The target is a DUF1643 domain-containing protein from Flavobacteriaceae, or possibly one domain of it. Its binding site combines an exposed β-strand with neighboring loops and the face of a helix.

Target sequence: MKKPRPKSFRHLAGLKVTAVFSNCGKYRYLMEIKRVQETSGKQVCAIMLNPSIANENQADKSVQFLEKLIFEKPSAYFKDISELTIVNLFAHIQTRSFQGNPKQVGPLNDHYLQYAISKAHIALIAWGKTCGFPERQKVVMRFLEEFPEKPVLQTRSHPSRGTYKDFVHPFSTKEKGP

The starting design was a 65-residue minibinder: MLTPEQREDLKVVFEVTIVDADGKETILRDEVRPKADSPSIRVILRYKDGDNVKEVEVYDADFSR

This is the structural model for those sequences.
């Protein structure tokens, strides 16, 4: 059975992009996507499952969707945004059949999760409602709970399969009780 | 806060589009590795636009935090 060819997705025009990798290239800990001209707006931290295969300077489908959601077609939730930061439950770069074992978290991933969440004005849970991996989700929820005043949003589906209308909704970390 | 060994295990990659005086776009891509003895890193690209030297900051990080 022949594999389909991967598609190449470009970052939107007018953005400057920085990505932090492990030296070996196995992990991507952080991707910061900023407007080139506007620097004084608010920051969104989007938390996904894991990075897909891409060159360090190319978007995948999900990243490009989030760029459009936040920078081109913003809902009222994304007013005056100048920066989108992408972090992940797991830092291991893998496109297909992701297994989610503990070594795929990446040794520095929790550092970058906490860094990105602490500096963001808005957190966006974007790993998909059927993602699984409840222990990793629990760890990241604890990071979010350290900032209870910070708005948290959740995507209605995984960004790779999303449409823009009503794509995000408010999320309460307290609603995870019994 | 990252240890010196952890900083050496990082590779930072960046991309920025530069528009010159004639409106021509150039995409600059480069990478940098933090050093163990440097708690922070700031990357500034310098380029010529005609006879003028211009700068753009593409990265600024403090690993001591």
């Amino acid at each position: 059975m022949k594999k389909p060819r991967p598609k190449s997705f470009r970052h939107l025009a007018g953005l400057k992009v920085t990505a932090v990798f492990s030296n070996c290239g196995k992990y991507r800990y952080l991707m910061e996507i900023k407007r080139v001209q506007e620097t004084s707006g608010k920051q969104v931290c989007a938390i996904m499952l894991n990075p897909s295969i891409a060159n360090e300077n190319q978007a995948d489908k999900s990243v490009q969707f989030l760029e459009k959601l936040i920078f081109e077609k913003p809902s009222a939730y994304f007013k005056d945004i100048s920066e989108l930061t992408i972090v992940n439950l797991f830092a291991h770069i893998q496109t297909r059949s992701f297994q989610g074992n503990p070594k795929q978290v990446g040794p520095l991933n929790d550092h970058y999760l906490q860094y990105a969440i602490s500096k963001a004005h808005i957190a966006l849970i974007a790993w998909g409602k059927t993602c699984g991996f409840p222990e990793r989700q629990k760890v990241v929820m604890r990071f979010l709970e350290e900032f209870p005043e910070k708005p948290v949003l959740q995507t209605r589906s995984h960004p790779s399969r999303g449409t823009y209308k009503d794509f995000v909704h408010p999320f309460s970390t307290k609603e995870k009780g019994p | 806060m990252l240890t010196p060994e952890q900083r050496e295990d990082l590779k930072v990659v960046f991309e920025v589009t530069i528009v010159d005086a004639d409106g021509k776009e150039t995409i600059l891509r480069d990478e940098v590795r933090p050093k163990a003895d440097s708690p922070s890193i700031r990357v500034i690209l310098r380029y010529k636009d005609g006879d003028n030297v211009k700068e753009v900051e593409v990265y600024d990080a403090d690993f001591s935090r």

The binder's first strand paired with the target's, through backbone hydrogen bonds from binder residues 9, 11, 13 and 15 to target Asn23, Phe21, Ala19 and Val17. Each mutant was compared with the best design so far, called the reference. All structures and binding outcomes were computational estimates, and none was measured.

Asp30Ser + Asp60Ser removed negative charges from the binder's second and fourth strands, where neither aspartate had a steady target contact. Predicted binding was weaker, and the mutant could not be placed with confidence. The contacts do not explain why.

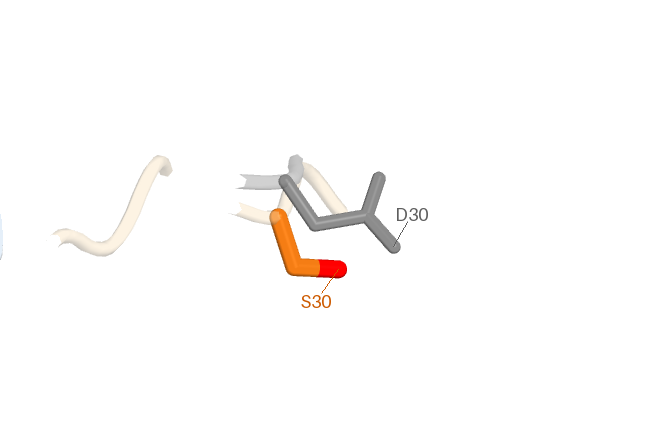
Asp30Ser, with no target residue close enough to draw; close-ups show the old side chain in gray, the new in orange and target residues in blue. In every panel, a dashed line is a polar contact in that particular model; the text counts only contacts that most of the models share.

Arg29Lys changed a second-strand residue that only grazed target Asn57. The mutant was inferior by the score. Lys29 did hydrogen-bond to Asn57, and binder Glu15 gained a bond to that residue's backbone, so additional hydrogen bonds did not guarantee improvement.

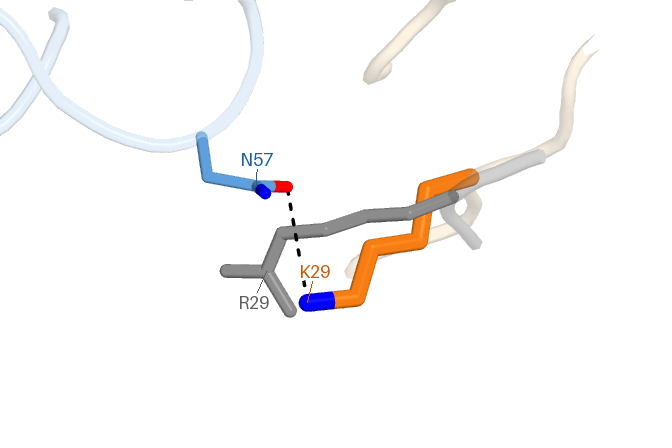
Arg29Lys beside target Asn57.

Leu2Phe + Val16Thr altered both ends of the interface: binder Leu2 lay against target Leu108 and His111, and Val16 against target Lys16. This was expected to be a much weaker binder, and no reliable pose emerged. The bulkier ring or the more polar threonine could have disturbed the packing, but their effects were not separated.

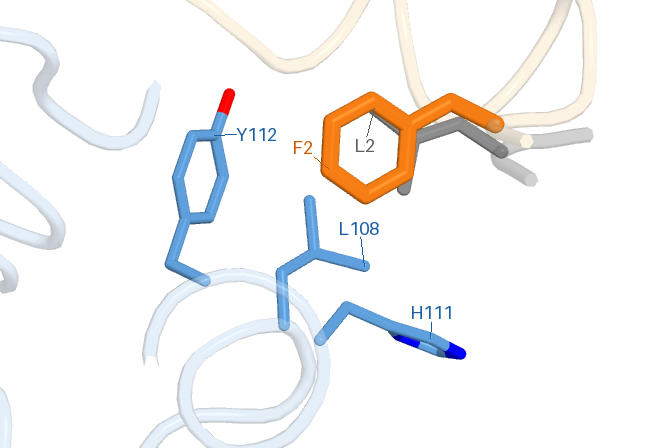
Leu2Phe with target Leu108, His111 and Tyr112.

Ile27Leu exchanged isomers at a second-strand position without lasting target contact. Predicted binding was essentially unchanged, and the reference was retained. Leucine made no steady contact either, consistent with a conservative change outside the interface.

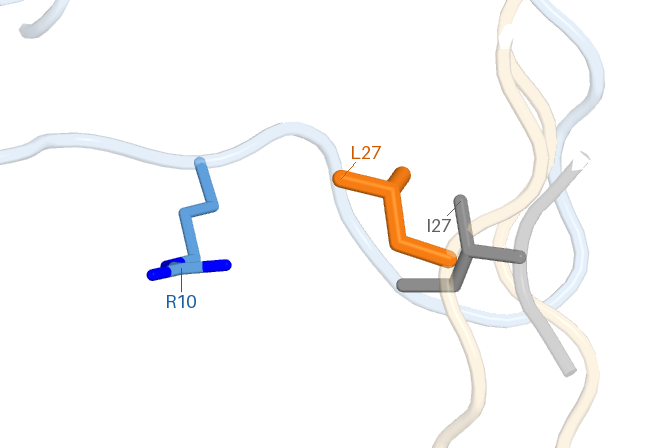
Ile27Leu near target Arg10.

Leu10Asn replaced a first-strand side chain nestled among target Val20, Tyr29, Leu108 and Tyr112. Predicted binding was far weaker, with no dependable model of the complex. Asparagine is close to leucine in size, but its amide probably pays a cost for shedding water in this hydrophobic patch.

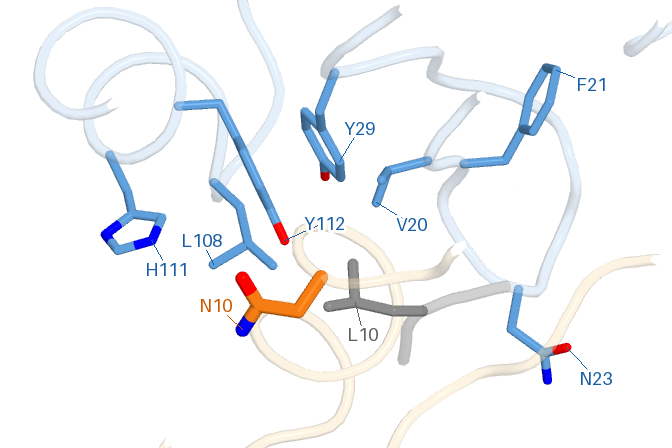
Leu10Asn overlaid on the reference pose, with target residues including Val20, Tyr29, Leu108 and Tyr112.

Leu10Phe + Glu15Gln enlarged the same leucine and neutralized a glutamate that paired with target Val17 and touched Asn57. The combination was expected to hurt. Phe10 met Val20 and Leu108 but neither tyrosine, and binder Leu2 lost Leu108. Gln15 kept its contacts and added target Glu56. Despite some gains elsewhere, the ring may have fitted the patch poorly, although the lost charge could also have mattered.

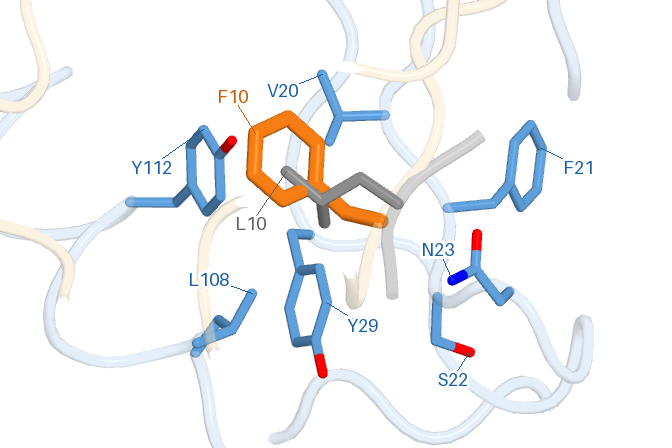
Leu10Phe with target residues including Val20, Tyr29, Leu108 and Tyr112.

Tyr59Phe removed the hydroxyl from a fourth-strand ring resting on target Thr18. The result was expected to be a weaker binder. Phe59 still rested on Thr18, which suggests a role for the hydroxyl that the contacts did not reveal.

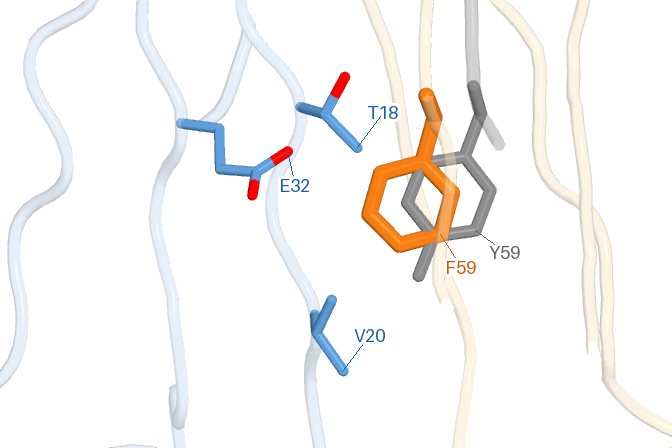
Tyr59Phe with target Thr18, Val20 and Glu32.

Val12Ile + Val13Lys changed adjacent residues in the pairing strand. Val12 touched target Val20, while Val13 bonded to the Ala19 backbone and lay against Phe21 and Glu56. Predicted binding was stronger, and this mutant became the reference. Both new residues kept those partners. Binder Tyr59 gained Val20, while Leu10 lost it and Leu2 lost Leu108. Isoleucine may fill the space better, and lysine may complement the negative Glu56, though no salt bridge appeared and neither mutation was tested alone.

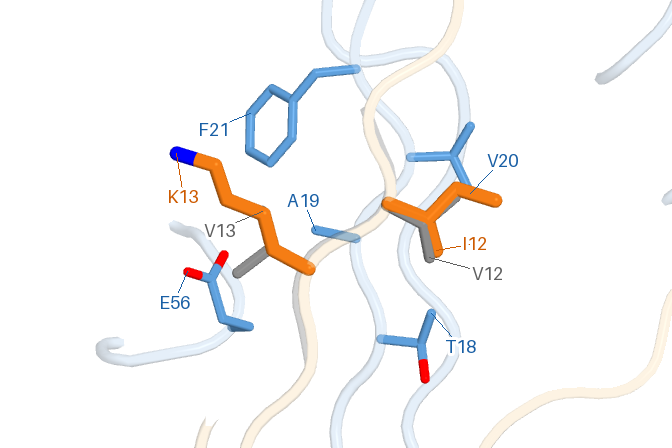
Val12Ile + Val13Lys with target Thr18, Ala19, Val20, Phe21 and Glu56.

Arg33Glu reversed the charge of a binder loop residue that hydrogen-bonded to target Asn23. The mutant was far inferior by the score, and its position on the target was uncertain. Glutamate is shorter and lacks arginine's hydrogen-bond donors, so it probably could not preserve that link.

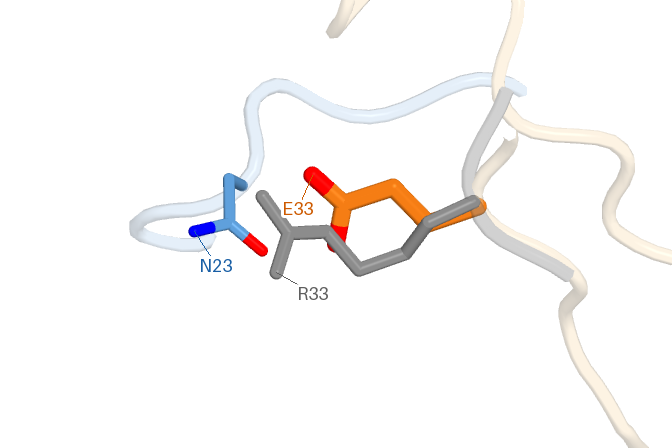
Arg33Glu overlaid on the reference pose, beside target Asn23.

Arg46Lys kept the positive charge at a third-strand position with no persistent target contact. The mutation was expected to help and was carried forward. Lys46 also stayed clear of the target, but binder Leu2 regained Leu108. Any benefit was presumably indirect.

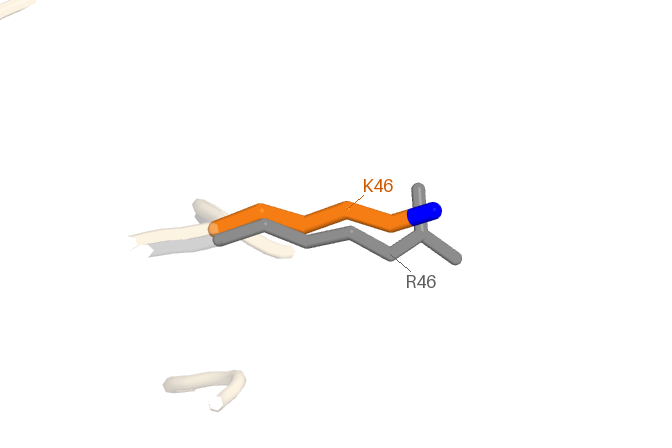
Arg46Lys, with no target residue close enough to draw.

Leu10Ser + Lys11Asn replaced the leucine, now against target Tyr29, Leu108 and Tyr112, and its neighbor, whose backbone paired with target Phe21. Predicted binding was much weaker, without a trustworthy pose. As with Leu10Asn, losing hydrophobic packing was a likely cause, though Asn11 may have contributed.

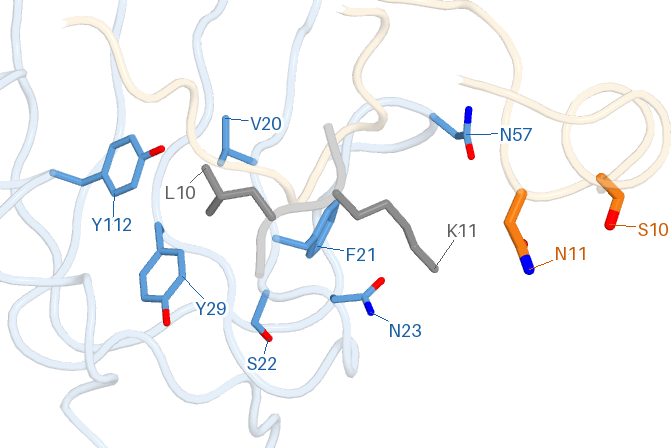
Leu10Ser + Lys11Asn overlaid on the reference pose, with target residues including Phe21, Tyr29 and Tyr112.

Glu8Trp put a large ring in the binder's helix, where glutamate just brushed target Asn23. The change was expected to hurt considerably. Trp8 made no more contact than glutamate had, and binder Leu2 lost Leu108. The helix may have shifted, but these small differences do not account for so large an effect.

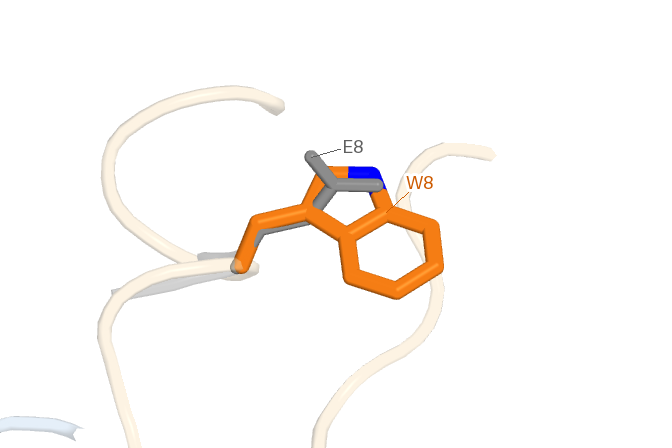
Glu8Trp, with no target residue close enough to draw.

Lys13Asn + Arg33Leu removed two positive side chains, the first against target Phe21 and Glu56, the second bonded to Asn23. By the score the mutant was greatly inferior, and its placement was unreliable. Leucine cannot form arginine's side-chain hydrogen bond, and asparagine favors strands less than valine or lysine, so either could have been responsible.

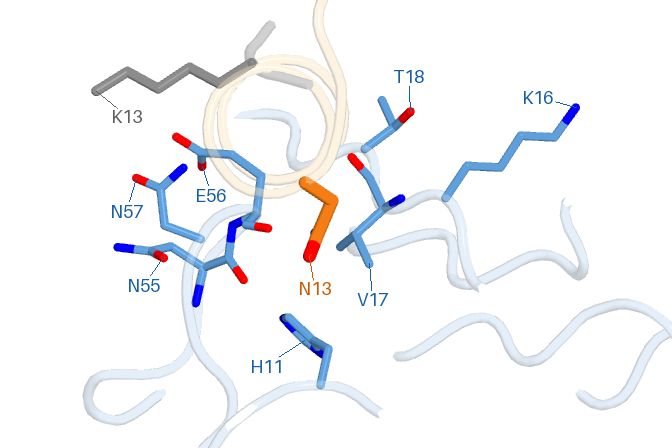
Lys13Asn overlaid on the reference pose, with target residues including Val17, Thr18, Glu56 and Asn57.

Tyr59Asp substituted a short acid for the ring that now covered target Thr18 and Val20. A far weaker binder was expected. Asp59 formed salt bridges with target Lys16 and Lys34, while binder Phe63 moved onto Thr18, Val20 and Leu30, and binder Val58 lost its backbone bond to Thr18. The charge pairs apparently did not compensate for rearranging this part of the interface.

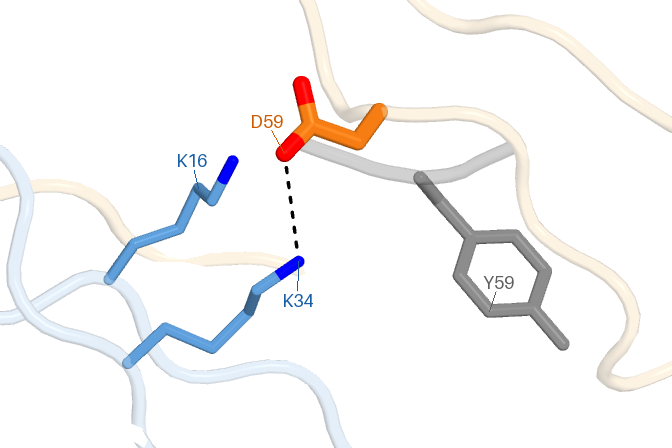
Tyr59Asp with target Lys16 and Lys34, the earlier binder overlaid on the new pose.

Met1Ser + Phe14Asn changed the binder's N-terminal residue, which scarcely reached target His111, and a first-strand ring lying on target Thr18. Predicted binding was much weaker, and no convincing pose was found. Asparagine might have suited the pairing strand poorly, but an effect of Ser1 could not be excluded.

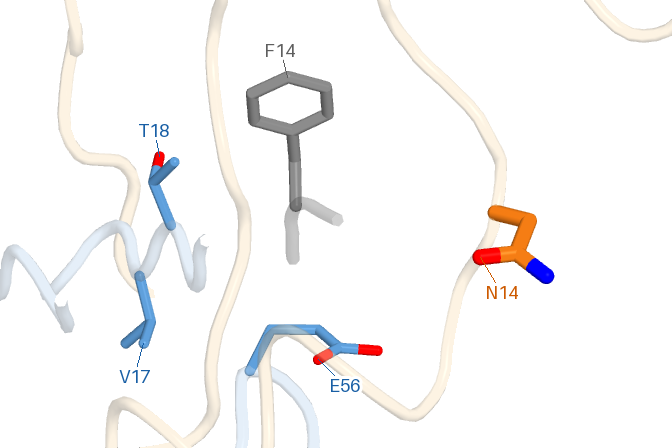
Phe14Asn overlaid on the reference pose, with target Val17, Thr18 and Glu56.

Glu15Pro replaced a residue that paired with the target Val17 backbone, touched Glu56 and hydrogen-bonded to Asn57. It was expected to hurt severely, and the complex could not be modelled confidently. Proline lacks a backbone NH and restricts the chain's geometry, so it probably disrupted strand pairing as well as removing the polar side chain.

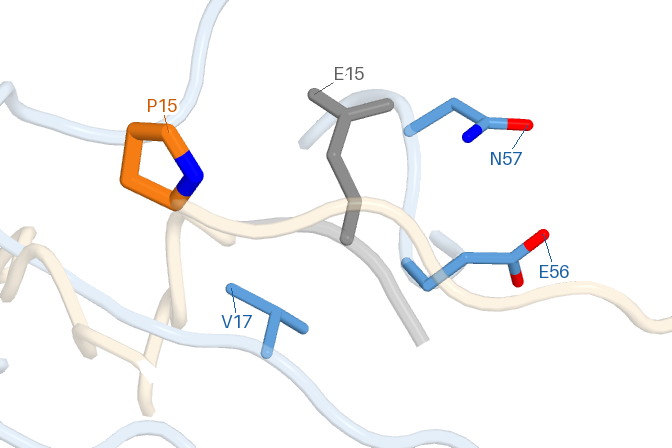
Glu15Pro overlaid on the reference pose, with target Val17, Glu56 and Asn57.

Phe14Ser put a small hydroxyl-bearing side chain in place of the ring on target Thr18. Predicted binding was stronger, making this the new reference. Ser14 kept the packing and added a hydrogen bond to Thr18. Binder Lys11, Val58 and Tyr59 gained contacts with target Asn23, Lys16 and Glu32, respectively. Serine probably matched the threonine's hydroxyl and let nearby residues settle closer. The earlier asparagine mutant cautions against assuming that any polar residue would do.

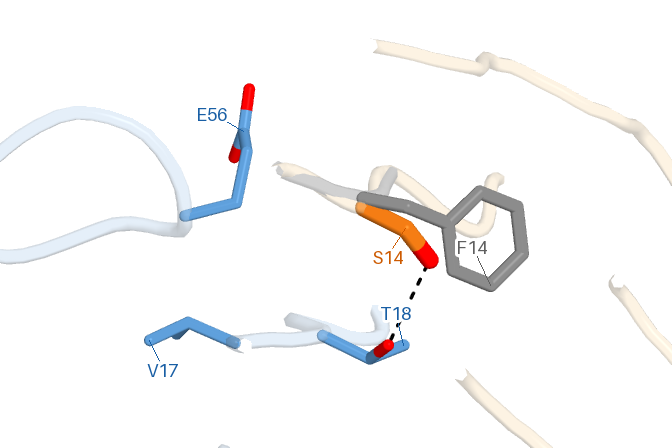
Phe14Ser with target Val17, Thr18 and Glu56.

The best design overall carried Val12Ile + Val13Lys + Phe14Ser + Arg46Lys. It was far superior to the start by the score, and its interface was predicted with confidence.

Final sequence: MLTPEQREDLKIKSEVTIVDADGKETILRDEVRPKADSPSIRVILKYKDGDNVKEVEVYDADFSR

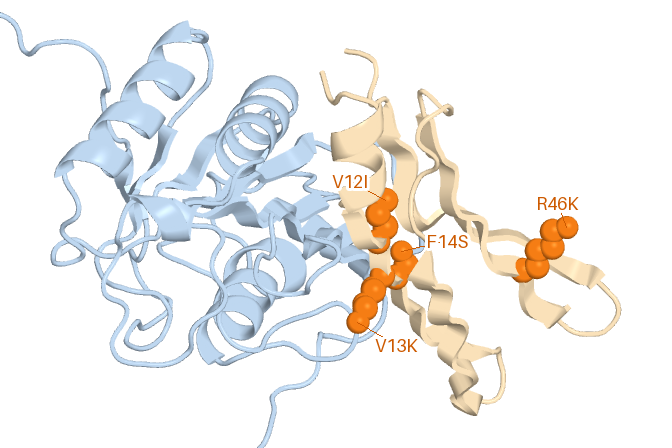
The final complex, with the target pale blue, the binder pale orange and side chains that differ from the start as orange spheres.

For this target, the predictions favor a binder strand that pairs without interruption along target Val17 to Asn23. Binder position 10 is best served by leucine against target Tyr29, Leu108 and Tyr112, with Leu2 nearby on the target helix. Along the strand, they favor serine at 14 for target Thr18, glutamate at 15 for Asn57 and, as a pair, isoleucine at 12 over Val20 with lysine at 13 beside Phe21 and Glu56. Outside it, they favor Arg33 as a hydrogen-bond partner for target Asn23, and Tyr59 over target Thr18, Val20 and Glu32, next to the backbone bonds made by binder residues 57 and 58.

The predictions argue against polar residues at binder position 10, proline in the pairing strand, tryptophan at 8, and replacing Arg33 or Tyr59 with an acid. They also discourage chasing a new hydrogen bond or salt bridge at the expense of existing packing and backbone pairing.